An antibody Fv against an AlpA family transcriptional regulator

The target was an AlpA family transcriptional regulator from Burkholderiales, or possibly one domain of it.

Target sequence: MDAQTQAPALHLAHTAKPVTPRDRLIRLPQVVAVVNFQKSTIYGWIKEGKFPRPIQIGRMSAWPESAVHQWVQDRIQEAQQ

Starting Fv: VH: EVQLVESGGGLVQPGGSLRLSCAASGFTFSSYDMHWVRQAPGKGLEWVASIDLKNGYTYYADSVKGRFTISADTSKNTAYLQMNSLRAEDTAVYYCARSSEFDYYSYSYTMVYWGQGTLVTVSS VL: DIQMTQSPSSLSASVGDRVTITCRASQSIHNYLAWYQQKPGKAPKLLIYSASSLQSGVPSRFSGSRSGTDFTLTISSLQPEDFATYYCQQYRYYGTFPTFGQGTKVEIK

Folding the sequences together gives this model.
């Protein structure tokens, strides 16, 4: 049996400590909104290994929001060399 | 207990073909990425191909793209590597490996379980 | 492609020695680096993932660390069973495909 994998925990905002960013799963419309490219482009990139593949939850595809933002940041950083 | 058993290696002439098999047991086969990694005699490890069974994507190293095809039969819990147009530089021990679930962002390439390998020799 | 430059290519050490192996990535791979051990005639075995996380069942004398694009595998007290070849592997999950370092052979005196 593989060791357990934990999803990022939801962080309740009532603590006195600095709030760590919460991760969440986002669906394709939100992915499109973050990256600002069409669905067909995103899936073309996935086919080429250039974009994070989705996590399958039942019949639904979802992405960790942090992975999508990391992808954006990496592209910006690569454009600056 | 997770087990991976490779088979199908052997001696083949340049330009020939072989199909390798990786029989899997002890886990839900369709839930993990499967990989082929090779090691030429006395050399290091080289990733060859991967299959993401949940999403249906396949990926190949540039050195084998167009010549090798990774596939799977989920009813038999078996991954395959069809190797065509073989060259001397394809001579290696071929391992199959299974990914981990620990890292949602990169789970496909951390190779936790490995078979014992099958030797492919490409020689005249 | 991301090249992984591993050093040294080989080393000899005595039982009880502290052994350090380094691996440098040609560009950022964040913490997506694994270390594998391979004994002669055997398949590789995962030791470290995410640069510093110890795989289940691996002795605590093994550790990994990262400084930028430089990664280190340390064996704090070398044991006779640690005679093997060690490989680093980057596994950044997009924009690249996995690549391995060339390996470090650790020989026991």
């Amino acid at each position: 049996m593989d060791a357990q994998t934990q999803a990022p925990a939801l962080h309740l905002a009532h603590t006195a400590k600095p709030v760590t960013p919460r991760d969440r799963l986002i669906r394709l419309p939100q992915v499109v909104a973050v990256v600002n490219f069409q669905k067909s482009t995103i899936y073309g990139w996935i086919k080429e290994g250039k974009f994070p593949r989705p996590i399958q939850i039942g019949r639904m595809s979802a992405w960790p929001e942090s992975a999508v933002h990391q992808w954006v940041q990496d592209r910006i950083q690569e454009a600056q060399q | 207990e997770v087990q991976l058993v490779e088979s199908g290696g052997g001696l083949v002439q340049p330009g020939g073909s072989l199909r390798l098999s990786c029989a899997a047991s002890g886990f839900t086969f369709s839930s993990y990425d499967m990989h082929w990694v090779r090691q030429a005699p006395g050399k290091g490890l080289e990733w060859v191909a991967s299959i993401d069974l949940k999403n249906g994507y396949t990926y190949y190293a540039d050195s084998v793209k167009g010549r090798f095809t990774i596939s799977a039969d989920t009813s038999k819990n078996t991954a395959y590597l069809q190797m065509n147009s073989l060259r001397a530089e394809d001579t290696a021990v071929y391992y199959c490996a299974r990914s981990s679930e620990f890292d949602y962002y990169s789970y496909s390439y951390t190779m936790v379980y490995w078979g014992q390998g099958t030797l492919v020799t490409v020689s005249s | 492609d991301i090249q992984m430059t591993q050093s040294p290519s080989s080393l000899s050490a005595s039982v009880g020695d502290r052994v350090t192996i380094t691996c440098r990535a040609s560009q950022s791979i964040h913490n997506y680096l694994a270390w594998y051990q391979q004994k002669p005639g055997k398949a590789p075995k995962l030791l470290i993932y995410s640069a510093s996380s110890l795989q289940s069942g691996v002795p605590s004398r093994f550790s990994g660390s990262r400084s930028g694009t430089d990664f280190t595998l340390t064996i704090s007290s070398l044991q006779p069973e640690d005679f093997a070849t060690y490989y680093c592997q980057q596994y950044r999950y997009y924009g690249t495909f996995p690549t391995f370092g060339q390996g470090t052979k650790v020989e026991i005196k």

The site centred on a loop, G49 to P54, flanked by helical I46 and K47 and by strand residues I55 and Q56. It extended over P64 to a helical face bearing A67, Q70, W71 and D74. Binder residues carry H: for the heavy chain or L: for the light, numbered sequentially along each, and target residues have no prefix.

All structures were modelled, and every binding verdict was predicted from them rather than measured. Each variant was built on and compared with the best design so far, called the template.

I would call H:F102L with L:G95A neutral for predicted binding. H:102 made no steady contact as either residue. L:G95, in CDR-L3, had formed a backbone hydrogen bond with G49, whereas alanine only grazed G49 and R75. That bond appeared dispensable here, and the starting design remained the template.

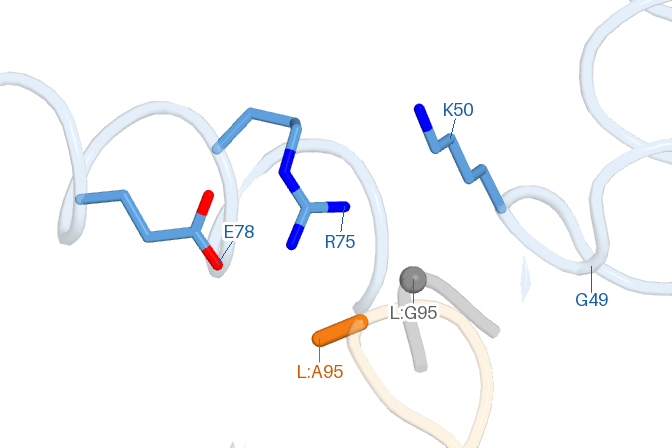
L:G95A near target G49 and R75, with the old side chain gray, the new one orange and target residues blue. Throughout, dashed lines are the polar contacts of just the one model drawn; a bond that most other predictions lack is treated as absent in the text.

With H:D33E and H:R98H, the Fv was predicted to bind far more loosely, and no reliable pose emerged. H:D33, in CDR-H1, had formed a salt bridge with R53, while H:R98 had no steady contact. Glutamate keeps the charge but reaches farther, which may have spoiled the pairing, although losing the arginine could instead have disturbed CDR-H3.

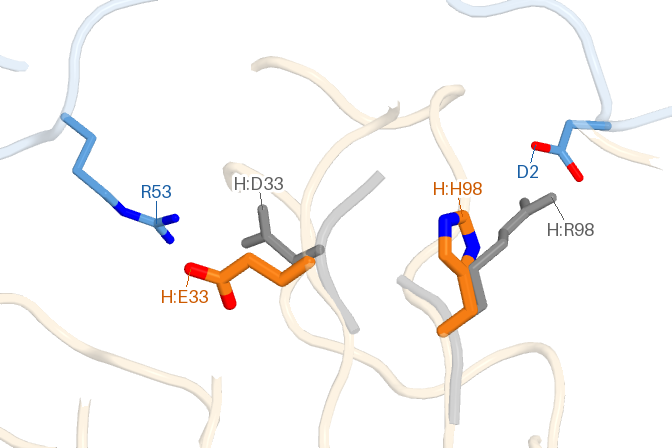
H:D33E and H:R98H laid onto the template's pose, with target D2 and R53.

The computed affinity for H:N55W with H:Y107A declined. H:N55, in CDR-H2, had hydrogen-bonded to Q56 and the P54 backbone. Tryptophan kept the backbone bond and added packing on I55, but lost the bond to Q56. Alanine gave up the faint contact of H:Y107 with R53 and P54, and the pose moved.

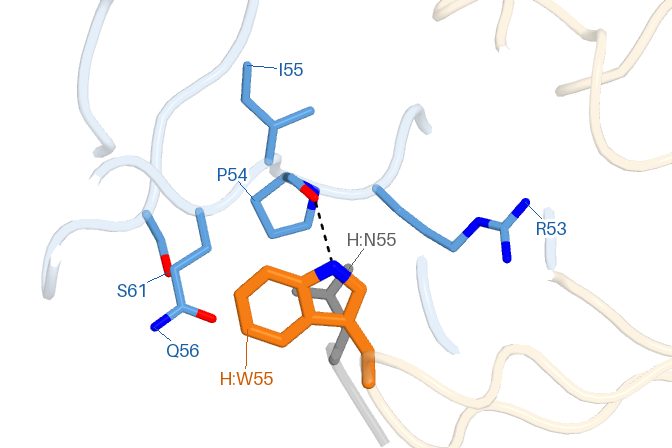
H:N55W beside target P54, I55 and Q56.

H:Y59W with L:Y93N counted as a loser for predicted binding. Tryptophan preserved the tyrosine's hydrogen bond to the I46 backbone and its packing on G49 and R53. Asparagine, however, abandoned the contacts of L:Y93 with P52 and A67, and in the altered pose L:Y94 left D74. Removing a ring from that nonpolar patch was a plausible cause.

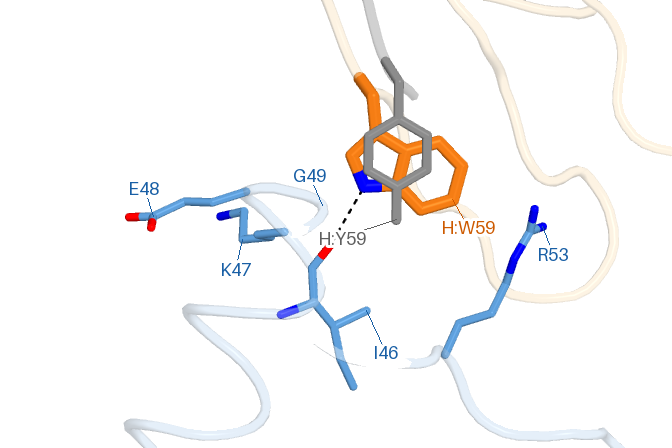
H:Y59W beside target I46, G49 and R53.

As for H:E101S with L:Y94F, the variant was expected to bind about as well as the template. H:101 had no steady contact before or after. L:Y94 had lain against F51, P52, Q70, W71 and D74, hydrogen-bonding to the last. Phenylalanine lacked that bond and settled on P52, A67 and Q70 in a shifted pose, suggesting that the hydroxyl was not essential.

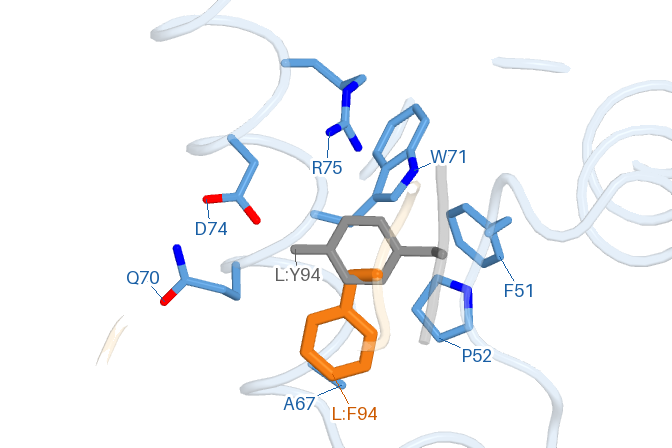
L:Y94F among target P52, A67, Q70 and D74.

Modelled affinity fell with H:Y59F and H:R98Y. Phenylalanine still rested on R53 but lost the I46 hydrogen bond and the G49 contact, while H:98 stayed out of contact. The pose changed, and a new salt bridge from L:R92 to D74 did not make up the difference. The missing hydroxyl may have mattered.

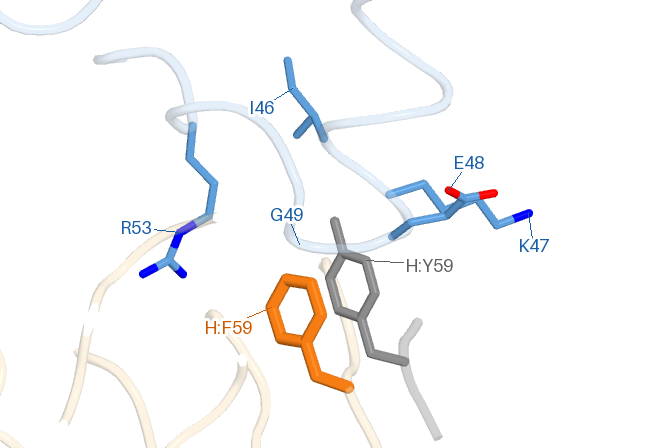
H:Y59F with target I46, G49 and R53.

I would rate H:Y59T with L:R92T a heavy loser for predicted binding. The variant could not be placed with confidence. Threonine was probably too short to span I46, G49 and R53 as the tyrosine had. Replacing L:R92 relieved a like-charge approach to R75 but also removed a salt bridge with E78, so either edit could have contributed.

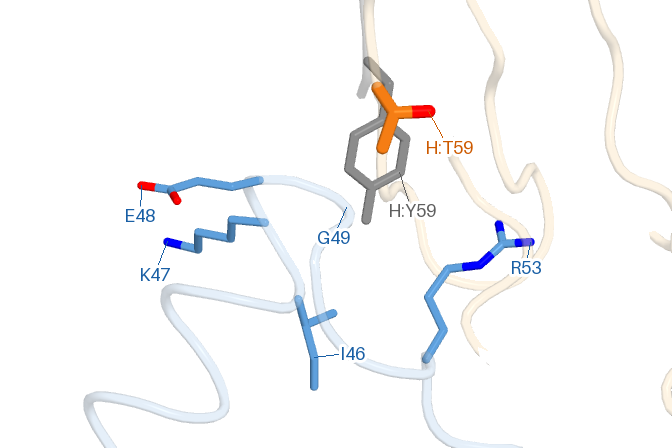
H:Y59T near target I46, G49 and R53.

Given L:H30S and L:G95P, the Fv was predicted to hold the target more loosely. L:H30, in CDR-L1, had packed on Q70 and hydrogen-bonded to D74, and the shorter serine did neither. Proline, which has no backbone NH and restricts loop shape, lost the bond to G49. As the pose shifted, neighbouring L:Y94 came away from F51 and P52.

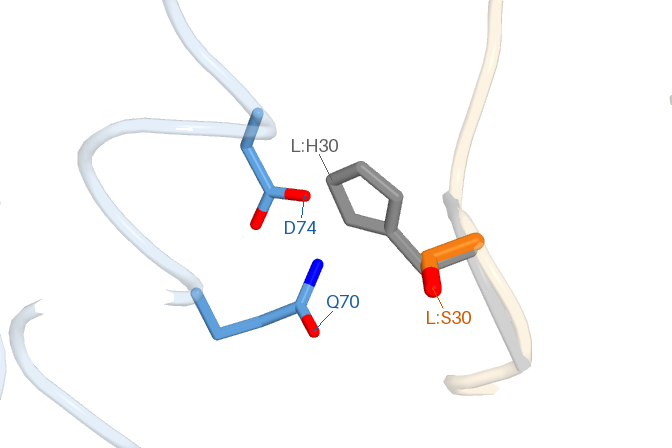
L:H30S with target Q70 and D74, the old binder laid onto the new pose.

For H:K54G with H:N55Y, computed affinity dropped steeply, leaving no trustworthy pose. H:K54 had only brushed Q56, but H:N55 had bonded to both P54 and Q56. A bulky ring may have fitted this strand edge poorly, and glycine may have loosened CDR-H2.

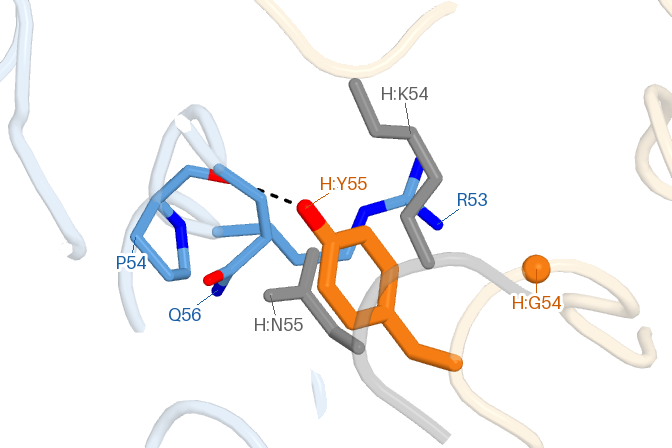
H:K54G and H:N55Y near target P54 and Q56.

H:Y32I with H:Y59G was a major loser for predicted binding, again without a dependable pose. H:Y32 had made no steady contact, though it could have supported its loop. Glycine removed the whole side chain that had joined I46, G49 and R53, echoing the threonine variant.

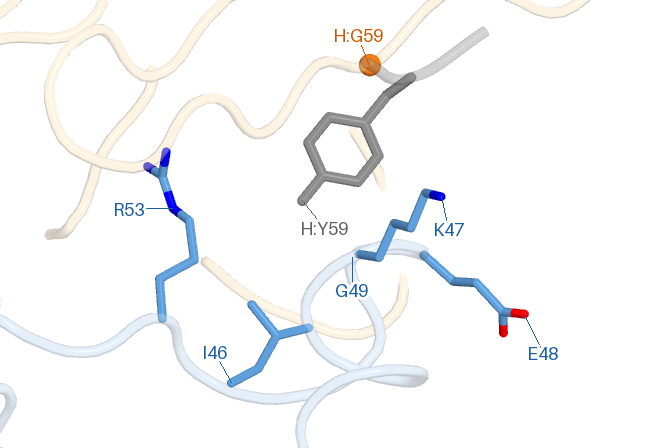
H:Y59G with target I46, G49 and R53.

Carrying H:Y57L and H:E101S, the Fv was predicted to bind more tightly. H:Y57, in CDR-H2, had packed on I46, K47 and R53. Leucine kept I46 and R53, and H:S101 made no steady contact. A compact aliphatic group may have suited I46 better, but the contacts showed no clear gain, and neither edit was tested alone. Both entered the template.

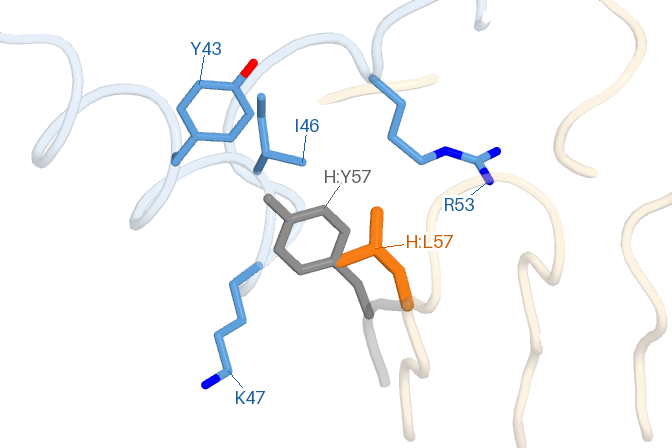
H:Y57L beside target I46, K47 and R53.

Modelled affinity improved on the new template with L:Y32F and L:Y93F. L:32 had no steady contact in either form, and L:F93 packed on P52 and A67 just as tyrosine had. Elsewhere, H:K54 settled against Q56 and H:Y105 left P64. A ring without a hydroxyl plausibly suited the nonpolar patch, though the credit could not be divided. Both edits were carried forward.

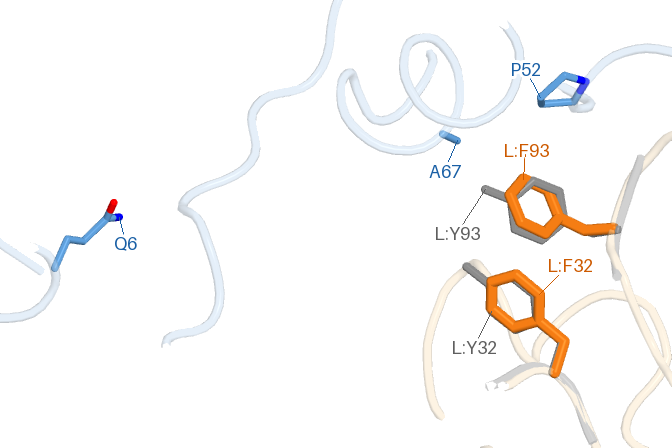
L:Y32F and L:Y93F with target Q6, P52 and A67.

I would call H:Y109W with L:F93E a loser for predicted binding. Tryptophan brought H:109 into contact with R53, and glutamate formed a salt bridge with the same arginine. But the packing of L:93 on P52 and A67 disappeared, as did the hydrogen bond from H:Y104 to the R53 backbone. Extra contacts with R53 apparently could not repay those losses.

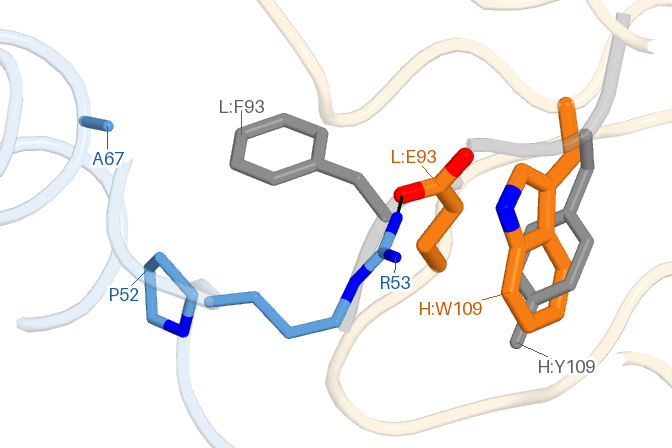
H:Y109W and L:F93E around target P52, R53 and A67.

With L:Y94L and L:G95L, binding was expected to be much looser. L:L94 retained F51, P52 and W71 but lost Q70 and D74, and L:L95 gave up the G49 bond. In the displaced pose, L:F93 left its patch and H:S108 lost its hydrogen bond to R53. Since phenylalanine and alanine had been tolerated at these positions, the lost ring or the added bulk at L:95 was a likelier cause than the lost tyrosine and glycine bonds alone.

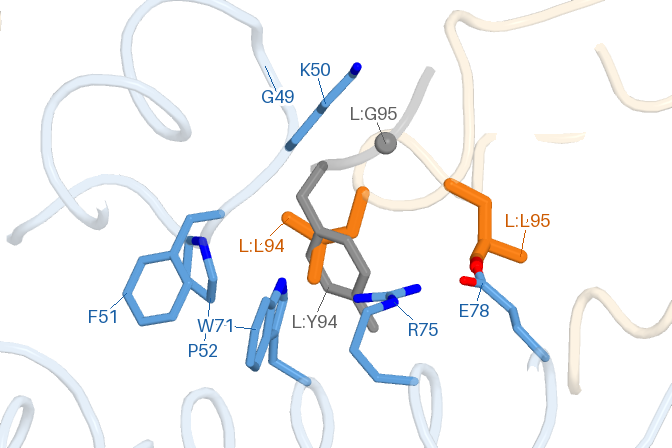
L:Y94L and L:G95L near target G49, F51, P52 and W71.

Computed affinity declined sharply for H:Y104L with H:Y105W, both in CDR-H3. In the template, H:Y104 bonded to the R53 backbone and packed on I55, P64 and A67, whereas leucine held none of these. H:Y105 had hydrogen-bonded to S66 and the A67 backbone, but tryptophan only packed on P64 and A67. Greasy contact alone seemed a poor substitute for these tyrosines.

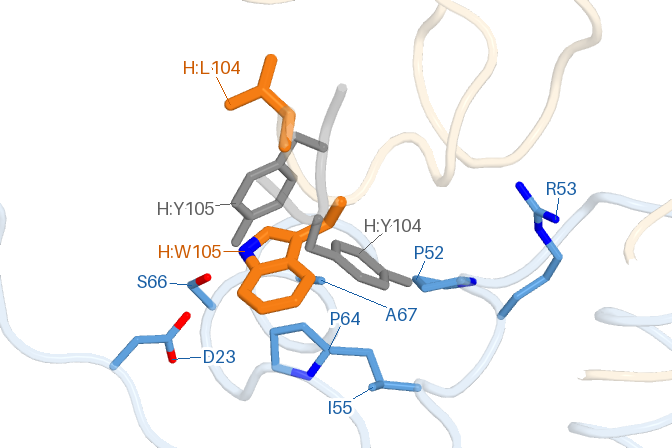
H:Y104L and H:Y105W with target R53, I55, P64, S66 and A67.

H:N55D with H:Y105R ranked as a severe loser for predicted binding and gave no credible pose. Aspartate resembles asparagine in shape but cannot donate a hydrogen bond to a backbone carbonyl, which may have broken the link to P54. Arginine put a flexible charge where a ring had rested on A67. The two effects could not be separated.

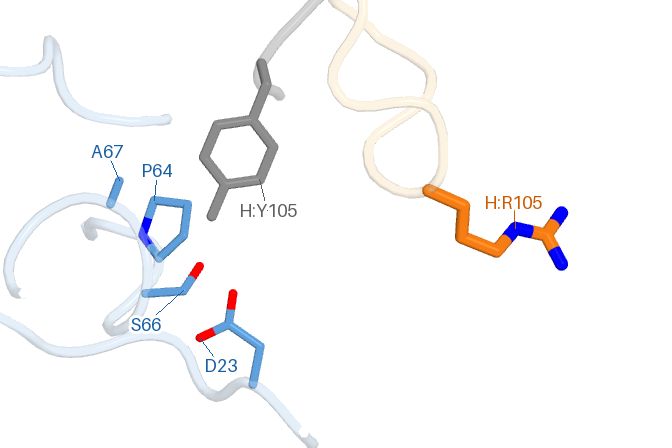
H:Y105R laid onto the template's pose, near target D23, S66 and A67.

The best design overall carried H:Y57L, H:E101S, L:Y32F and L:Y93F. It had a confidently modelled interface and was predicted to bind far better than the start.

Final Fv: VH: EVQLVESGGGLVQPGGSLRLSCAASGFTFSSYDMHWVRQAPGKGLEWVASIDLKNGLTYYADSVKGRFTISADTSKNTAYLQMNSLRAEDTAVYYCARSSSFDYYSYSYTMVYWGQGTLVTVSS VL: DIQMTQSPSSLSASVGDRVTITCRASQSIHNFLAWYQQKPGKAPKLLIYSASSLQSGVPSRFSGSRSGTDFTLTISSLQPEDFATYYCQQYRFYGTFPTFGQGTKVEIK

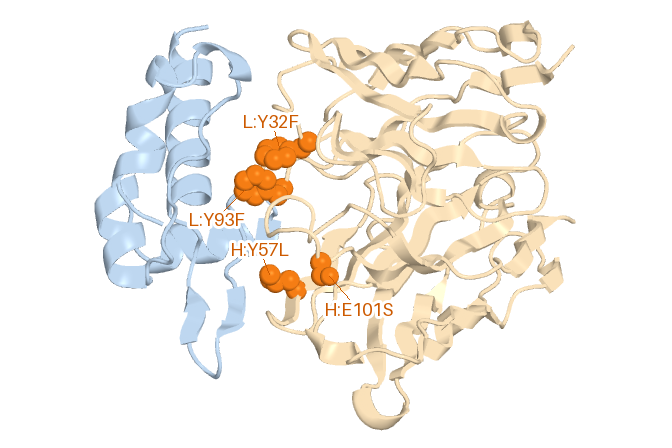
The final complex, with the target pale blue, the binder pale orange and side chains that differ from the start as orange spheres.

Because edits came in pairs, the preferences at single positions remained inferences. The predictions favored surrounding R53 with the aspartates H:D33 and H:D52, the hydroxyl of H:S108 and a tyrosine at H:59 that also reached the I46 backbone. They favored leucine at H:57 against I46, a small neutral amide at H:55 for P54 and Q56, and tyrosines at H:104 and H:105 for both packing and hydrogen bonds. In the light chain, they favored phenylalanine at L:93 over P52 and A67, an aromatic ring at L:94, a small residue such as glycine or alanine at L:95, and histidine at L:30 facing Q70 and D74.

The predictions argued against shrinking H:59, putting bulk or charge at H:55, placing asparagine or glutamate at L:93, and crowding or stiffening L:95. The modelled target rewarded modest changes that preserved these anchors, and extra salt bridges did not compensate for disturbing them.